Editing a minibinder against a Nocardia DUF5753 protein

A tryptophan, set on a strand among leucines, arginines and a glutamate, is the most distinctive residue of this site on a DUF5753 domain-containing protein from Nocardia.

The target sequence is: MATNAVDVREYPLLGGQTAYAVTRGTHTILVTPPSRISSPTHWEIWRLRSSCTLARARTAAEGIEHAHAILTR

The starting design, an 86-residue minibinder, is: SSENLVPGILEDKDGKLSSVTIDVEELRTSLGSLVKVTDDDGTEIELILKNVVVIDSLSPALVVFVDKDGNEHYANVLLSDNQRLN

Backbone model:
Amino acid sequence: MATNAVDVREYPLLGGQTAYAVTRGTHTILVTPPSRISSPTHWEIWRLRSSCTLARARTAAEGIEHAHAILTR
Amino acid sequence: SSENLVPGILEDKDGKLSSVTIDVEELRTSLGSLVKVTDDDGTEIELILKNVVVIDSLSPALVVFVDKDGNEHYANVLLSDNQRLN
């Protein structure tokens, strides 16, 4: 049985920010908060085990929507 | 110092994710060196640095570690310009 459900889990980062892992089946996409210099205003959307950015978003919610869209297309 | 600390998401050998902090200066050491990875409890885990993959200075980095049993652990690490690895 393969699951089609999208799961979102929160991971508190040191320094008071939160990362999200968006999972469907065996595929996980990370949604990580803005970094201090390289992405001070944008959340990054990227696959687990990858350094390639798939998308950028202005809010966590928008980032999770991007991850969901990627996982369901 | 706290200015060298970067957050990341570590995937352990069983695929479990956790939030971690790493001193970026330890990632600049030779491959094969021990690196301390601190979880959100403050617990330190020592892992062997196997590889660092950086596509460009404005993207997150992938760090590959090996534990003492030979199992690989993967970290997606959030870097800034003052914390570049090369």

All structures and binding effects here are predictions, and experiments might show otherwise.

At the start, binder P60, N76 and L78 lie against that tryptophan, target W46, while the binder's first two strands meet target Y11, L13, L14 and their neighbours. Each mutant is made from the parent, the best design so far, and its edits are kept only if it comes out ahead.

What does D23P/L62Q do to the binder? It comes out ahead in the prediction and becomes the parent. Binder L62 rests against target R49; glutamine keeps that contact and adds a hydrogen bond to the R49 backbone, which a leucine side chain cannot make. Binder position 23 has no lasting target contact either way. The new bond is a plausible cause, but packing shifts elsewhere too, and neither edit is tested alone.

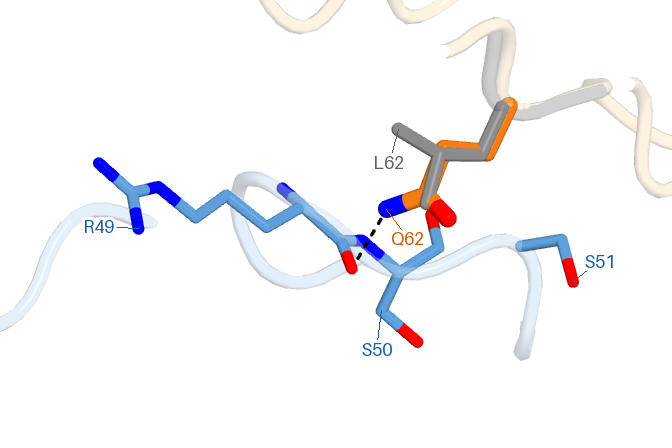
Binder L62Q beside target R49, S50 and S51, with the old side chain gray, the new one orange and target residues blue. Only one of the repeated predictions is pictured each time, with dashes for its possible hydrogen bonds; the text follows the consensus of the predictions, so the two can differ.

How does the binder respond to A61N? The mutant comes out far behind in the prediction. Binder A61 only grazes target W46, yet with asparagine there is no reliable placement of the binder. This strand position may lack room for a larger side chain.

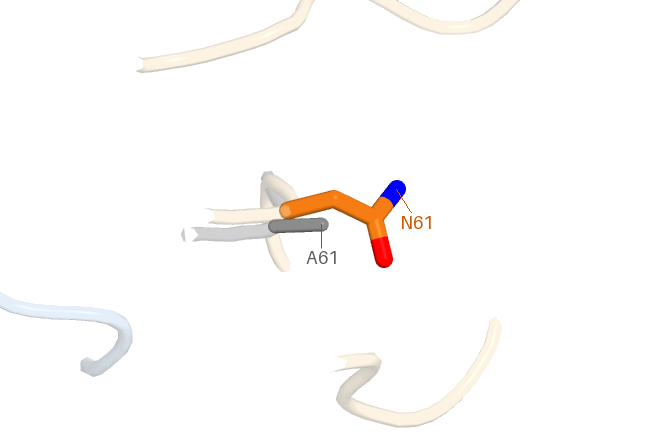
Binder A61N, with no target residue near enough to be drawn.

What follows from L17K? The prediction puts it far behind the parent. Binder L17 nestles against target Y11 and L48, whereas the lysine mutant has no dependable bound arrangement. A charged amine probably suits this nonpolar patch poorly, since burying it means stripping away water.

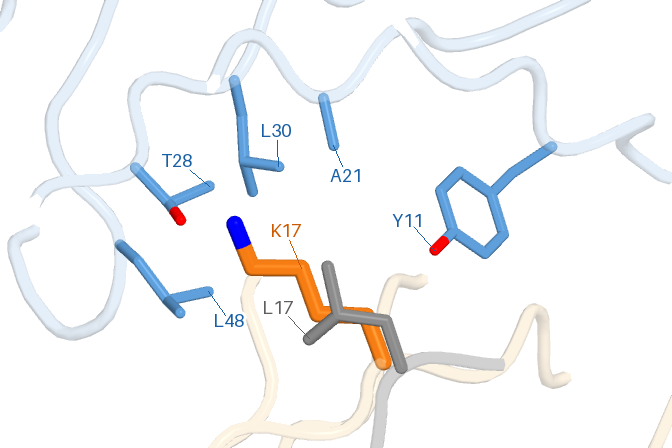
Binder L17K, overlaid on the parent's pose, near target Y11, L30 and L48.

Where does E11L leave the design? Far behind, in the prediction. Binder E11 lies against target L48 and forms a salt bridge with R49; with leucine, the modelled complex becomes uncertain. Leucine can pack but cannot pair with arginine, so the missing charge is a likely cause.

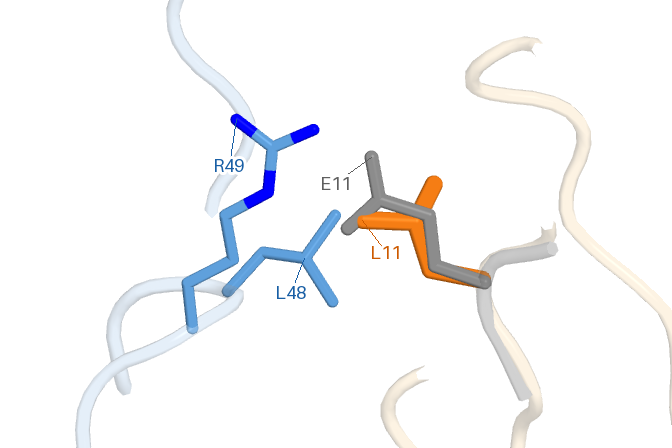
Binder E11L beside target L48 and R49.

What happens with I55S? This mutant comes out ahead in the prediction and is the new parent. In a binder loop, I55 leans on target S51, which the smaller serine only brushes. Elsewhere, binder D81 gains hydrogen bonds to the backbone of target I37 and S38 and to the S38 side chain, while binder E11 leaves target L48. Removing bulk may let the binder settle more comfortably against the target loop carrying I37.

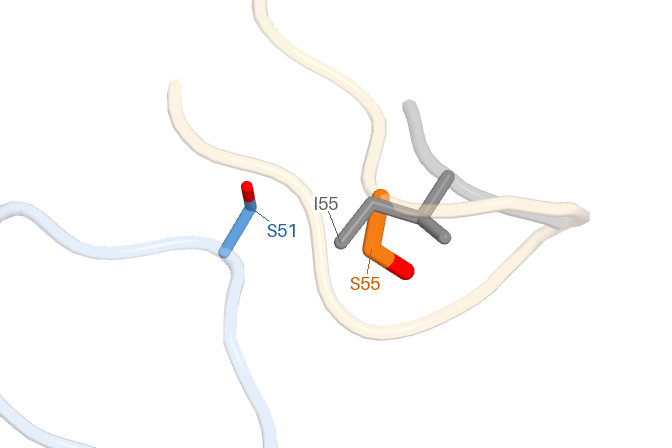
Binder I55S next to target S51.

How does L78T compare? It comes out level in the prediction, so leucine stays. Binder L78 covers target T32 and P33, while threonine only skims T32, S35 and W46, and binder D81 stops packing against target I37. These lost contacts appear to contribute little on balance.

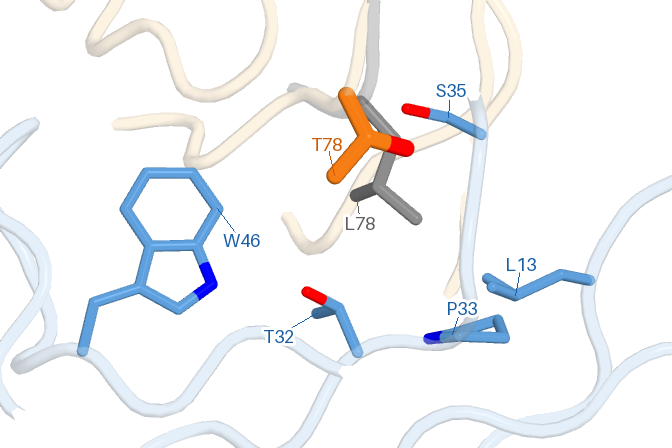
Binder L78T among target T32, P33, S35 and W46.

What is the effect of A61L? In the prediction it falls far behind. Like alanine, leucine makes only glancing contact with target W46. Binder E11 regains target L48, but binder N76 loses its packing there and its hydrogen bonds to the backbone of target R47 and R49. Since both polar and nonpolar replacements fare badly, size is the likelier problem, here apparently displacing N76.

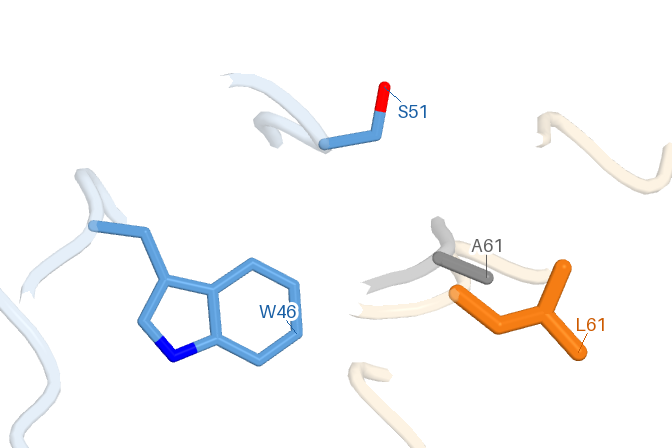
Binder A61L near target W46 and S51.

How does the pair L17F/N76Q fare? It comes out far behind in the prediction. In the parent, binder L17 meets target Y11 and L48, and binder N76 fits among target L30, W46 and L48 while bonding to the nearby backbone. The mutant cannot be placed with confidence. Both edits enlarge a side chain and could spoil a close fit, but their effects cannot be separated.

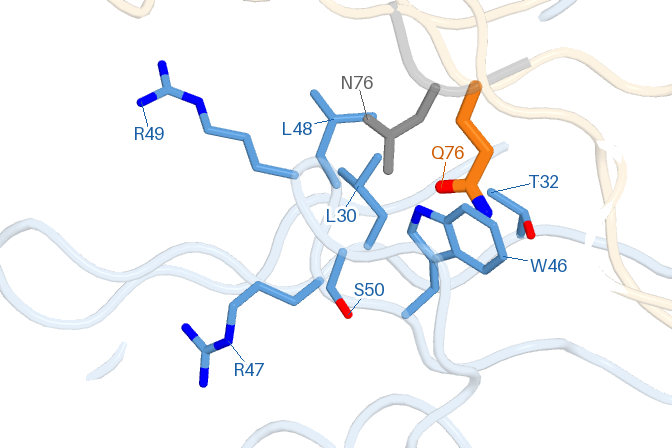
Binder N76Q among target L30, W46, R47, L48 and R49.

What about I9H? The mutant lands far behind the parent in the prediction. Binder I9 sits on a nonpolar patch of target Y11, A19 and L30, and histidine yields no trustworthy complex. Its flat, polar ring presumably cannot reproduce the packing of a branched hydrocarbon.

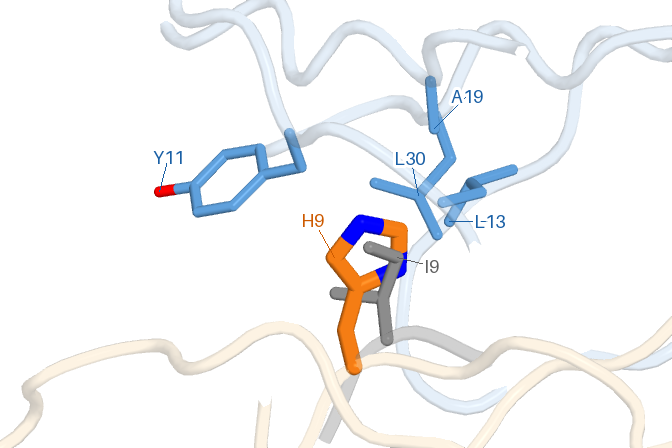
Binder I9H, overlaid on the parent's pose, with target Y11, L13, A19 and L30.

What does P60K bring? It comes out ahead in the prediction and takes over as parent. Binder P60 rests on target E44 and W46. Lysine keeps those contacts, adding a salt bridge to E44 and a hydrogen bond to target T53. Its hydrocarbon stem and charged tip seem well matched to a tryptophan beside a glutamate. Other contacts shift too: binder P7 meets target L13 and binder S59 bonds to target S35, while binder Q62 and D81 lose hydrogen bonds to target R49 and S38, respectively.

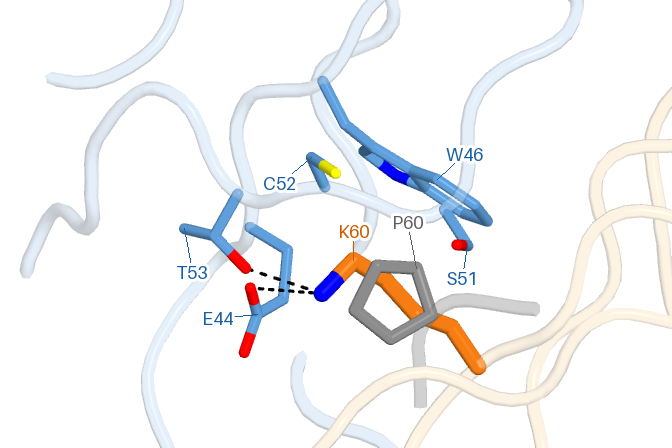
Binder P60K with target E44, W46 and T53.

How does S80N turn out? The prediction has it even with the parent, which is retained. Binder S80 hardly reaches target S35 and R36, and asparagine just brushes S35. Neither side chain seems to do much at this loop position.

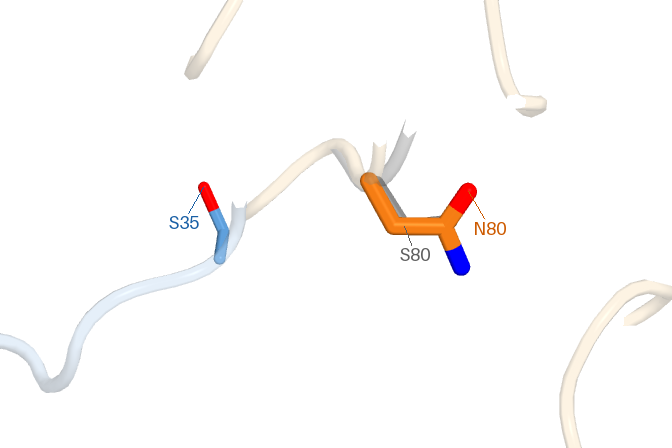
Binder S80N beside target S35.

Where does I9G stand? It comes out far behind in the prediction. Glycine removes the side chain that covers target Y11, A19 and L30, and the binder's position becomes uncertain. It may also loosen the binder's strand. Together with I9H, this suggests that the patch needs a well-fitted nonpolar group.

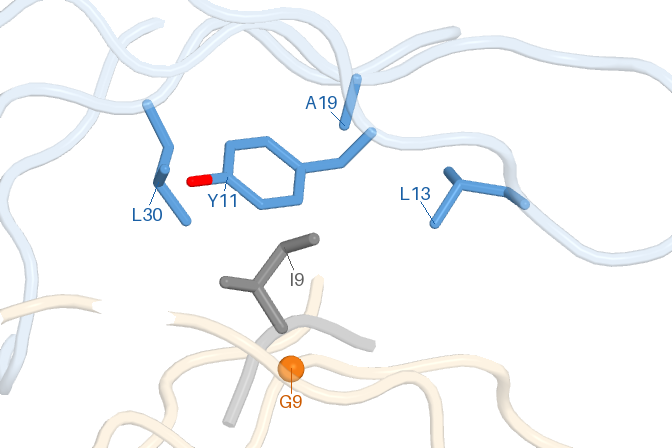
Binder I9G, overlaid on the parent's pose, with target Y11, L13, A19 and L30.

What comes of S30P/D81P? Mutant and parent are about level in the prediction, and neither edit is kept. Binder position 30 makes no persistent target contact. Binder P81 still lies against target R36 and I37, but lacks the aspartate's salt bridge to R36 and hydrogen bond to the I37 backbone. Those bonds may be dispensable, or loop stiffening by either proline may offset their loss.

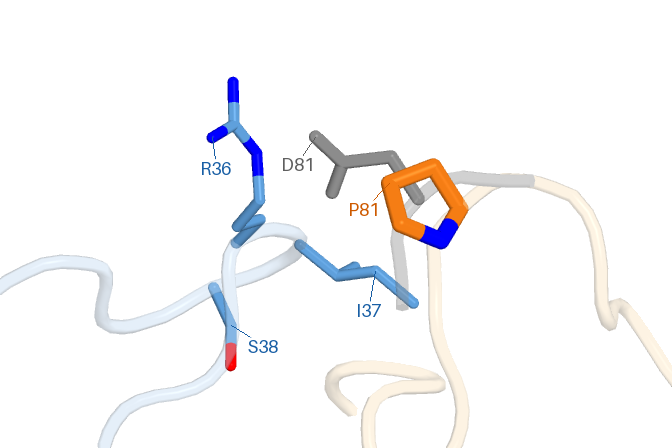
Binder D81P beside target R36, I37 and S38.

What does R84V do? It comes out neither ahead nor behind in the prediction, so arginine remains. Neither residue holds a lasting contact with the target from this binder loop, which fits the lack of change.

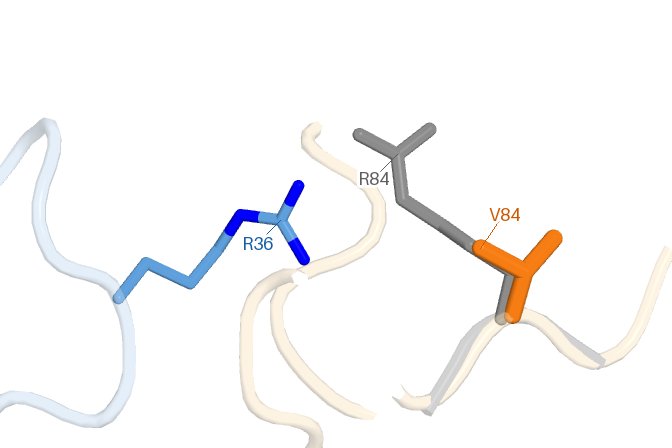
Binder R84V with target R36.

How does D40I fare? It roughly ties with the parent in the prediction and is set aside. Aspartate and isoleucine both merely graze target P12, so the added nonpolar surface apparently goes unused. Binder P7 loses contact with target L13 at no evident cost.

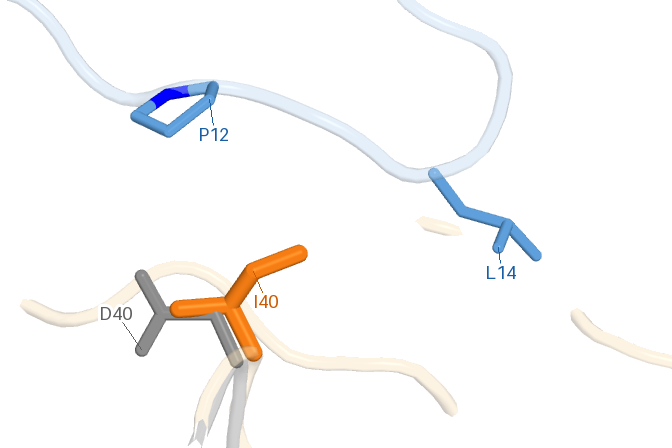
Binder D40I near target P12 and L14.

What happens with D40R/S57D? The pair comes out level in the prediction, and the parent stands. Both positions go from faint to closer contact: binder R40 lies against target P12, while binder D57 forms a salt bridge with target R56 and bonds through its backbone to target R36. However, D57 also sits near the like-charged target E44, and binder P7 leaves target L13. Gains and penalties may cancel, though the edits are not tested separately.

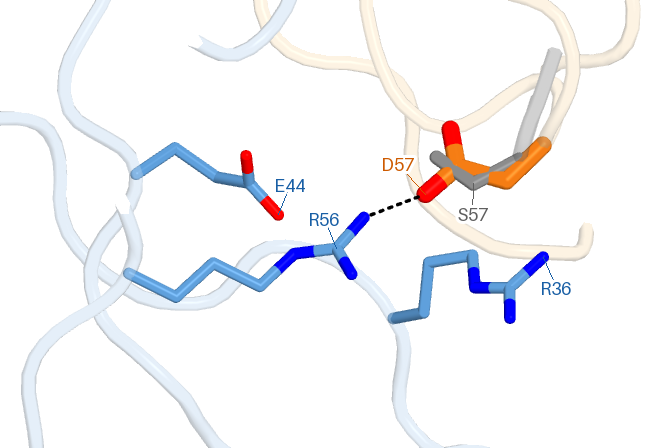
Binder S57D with target R36, E44 and R56.

The best design overall carries D23P/I55S/P60K/L62Q. It comes out far ahead of the start in the prediction, with a confidently modelled interface.

Its sequence is: SSENLVPGILEDKDGKLSSVTIPVEELRTSLGSLVKVTDDDGTEIELILKNVVVSDSLSKAQVVFVDKDGNEHYANVLLSDNQRLN

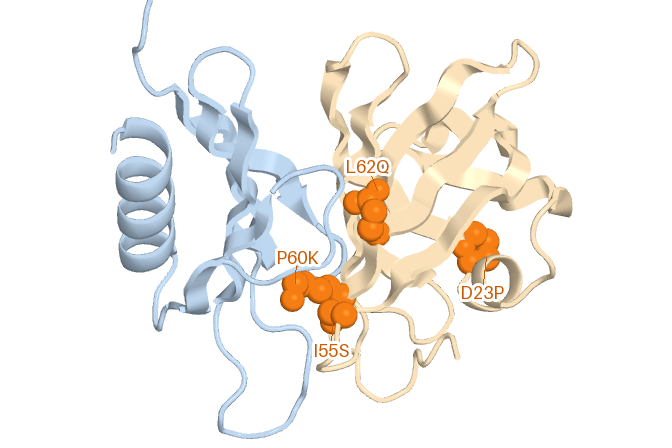
The whole final complex, with the target pale blue, the binder pale orange and side chains that differ from the start as orange spheres.

Against this target, the predictions favor nonpolar side chains on the binder's first two strands: I9 over target Y11, A19 and L30, and binder L17 against target Y11 and L48. They also favor complementary charges, with binder E11 facing target R49 and binder K60 reaching along target W46 to E44. Binder N76 appears to anchor the target backbone at R47 and R49. A small serine is preferred to isoleucine at binder position 55, and glutamine is favored at 62, though only tested alongside D23P.

The predictions disfavor enlarging binder A61, removing the charge of E11, putting polar side chains at 9 or 17, trimming 9 to glycine, or enlarging 17 and 76 together. The edits tried at binder 78 and at loop positions 30, 40, 57, 80, 81 and 84 make little predicted difference, so the fit of the strands around target Y11, W46 and R49 is the part to preserve.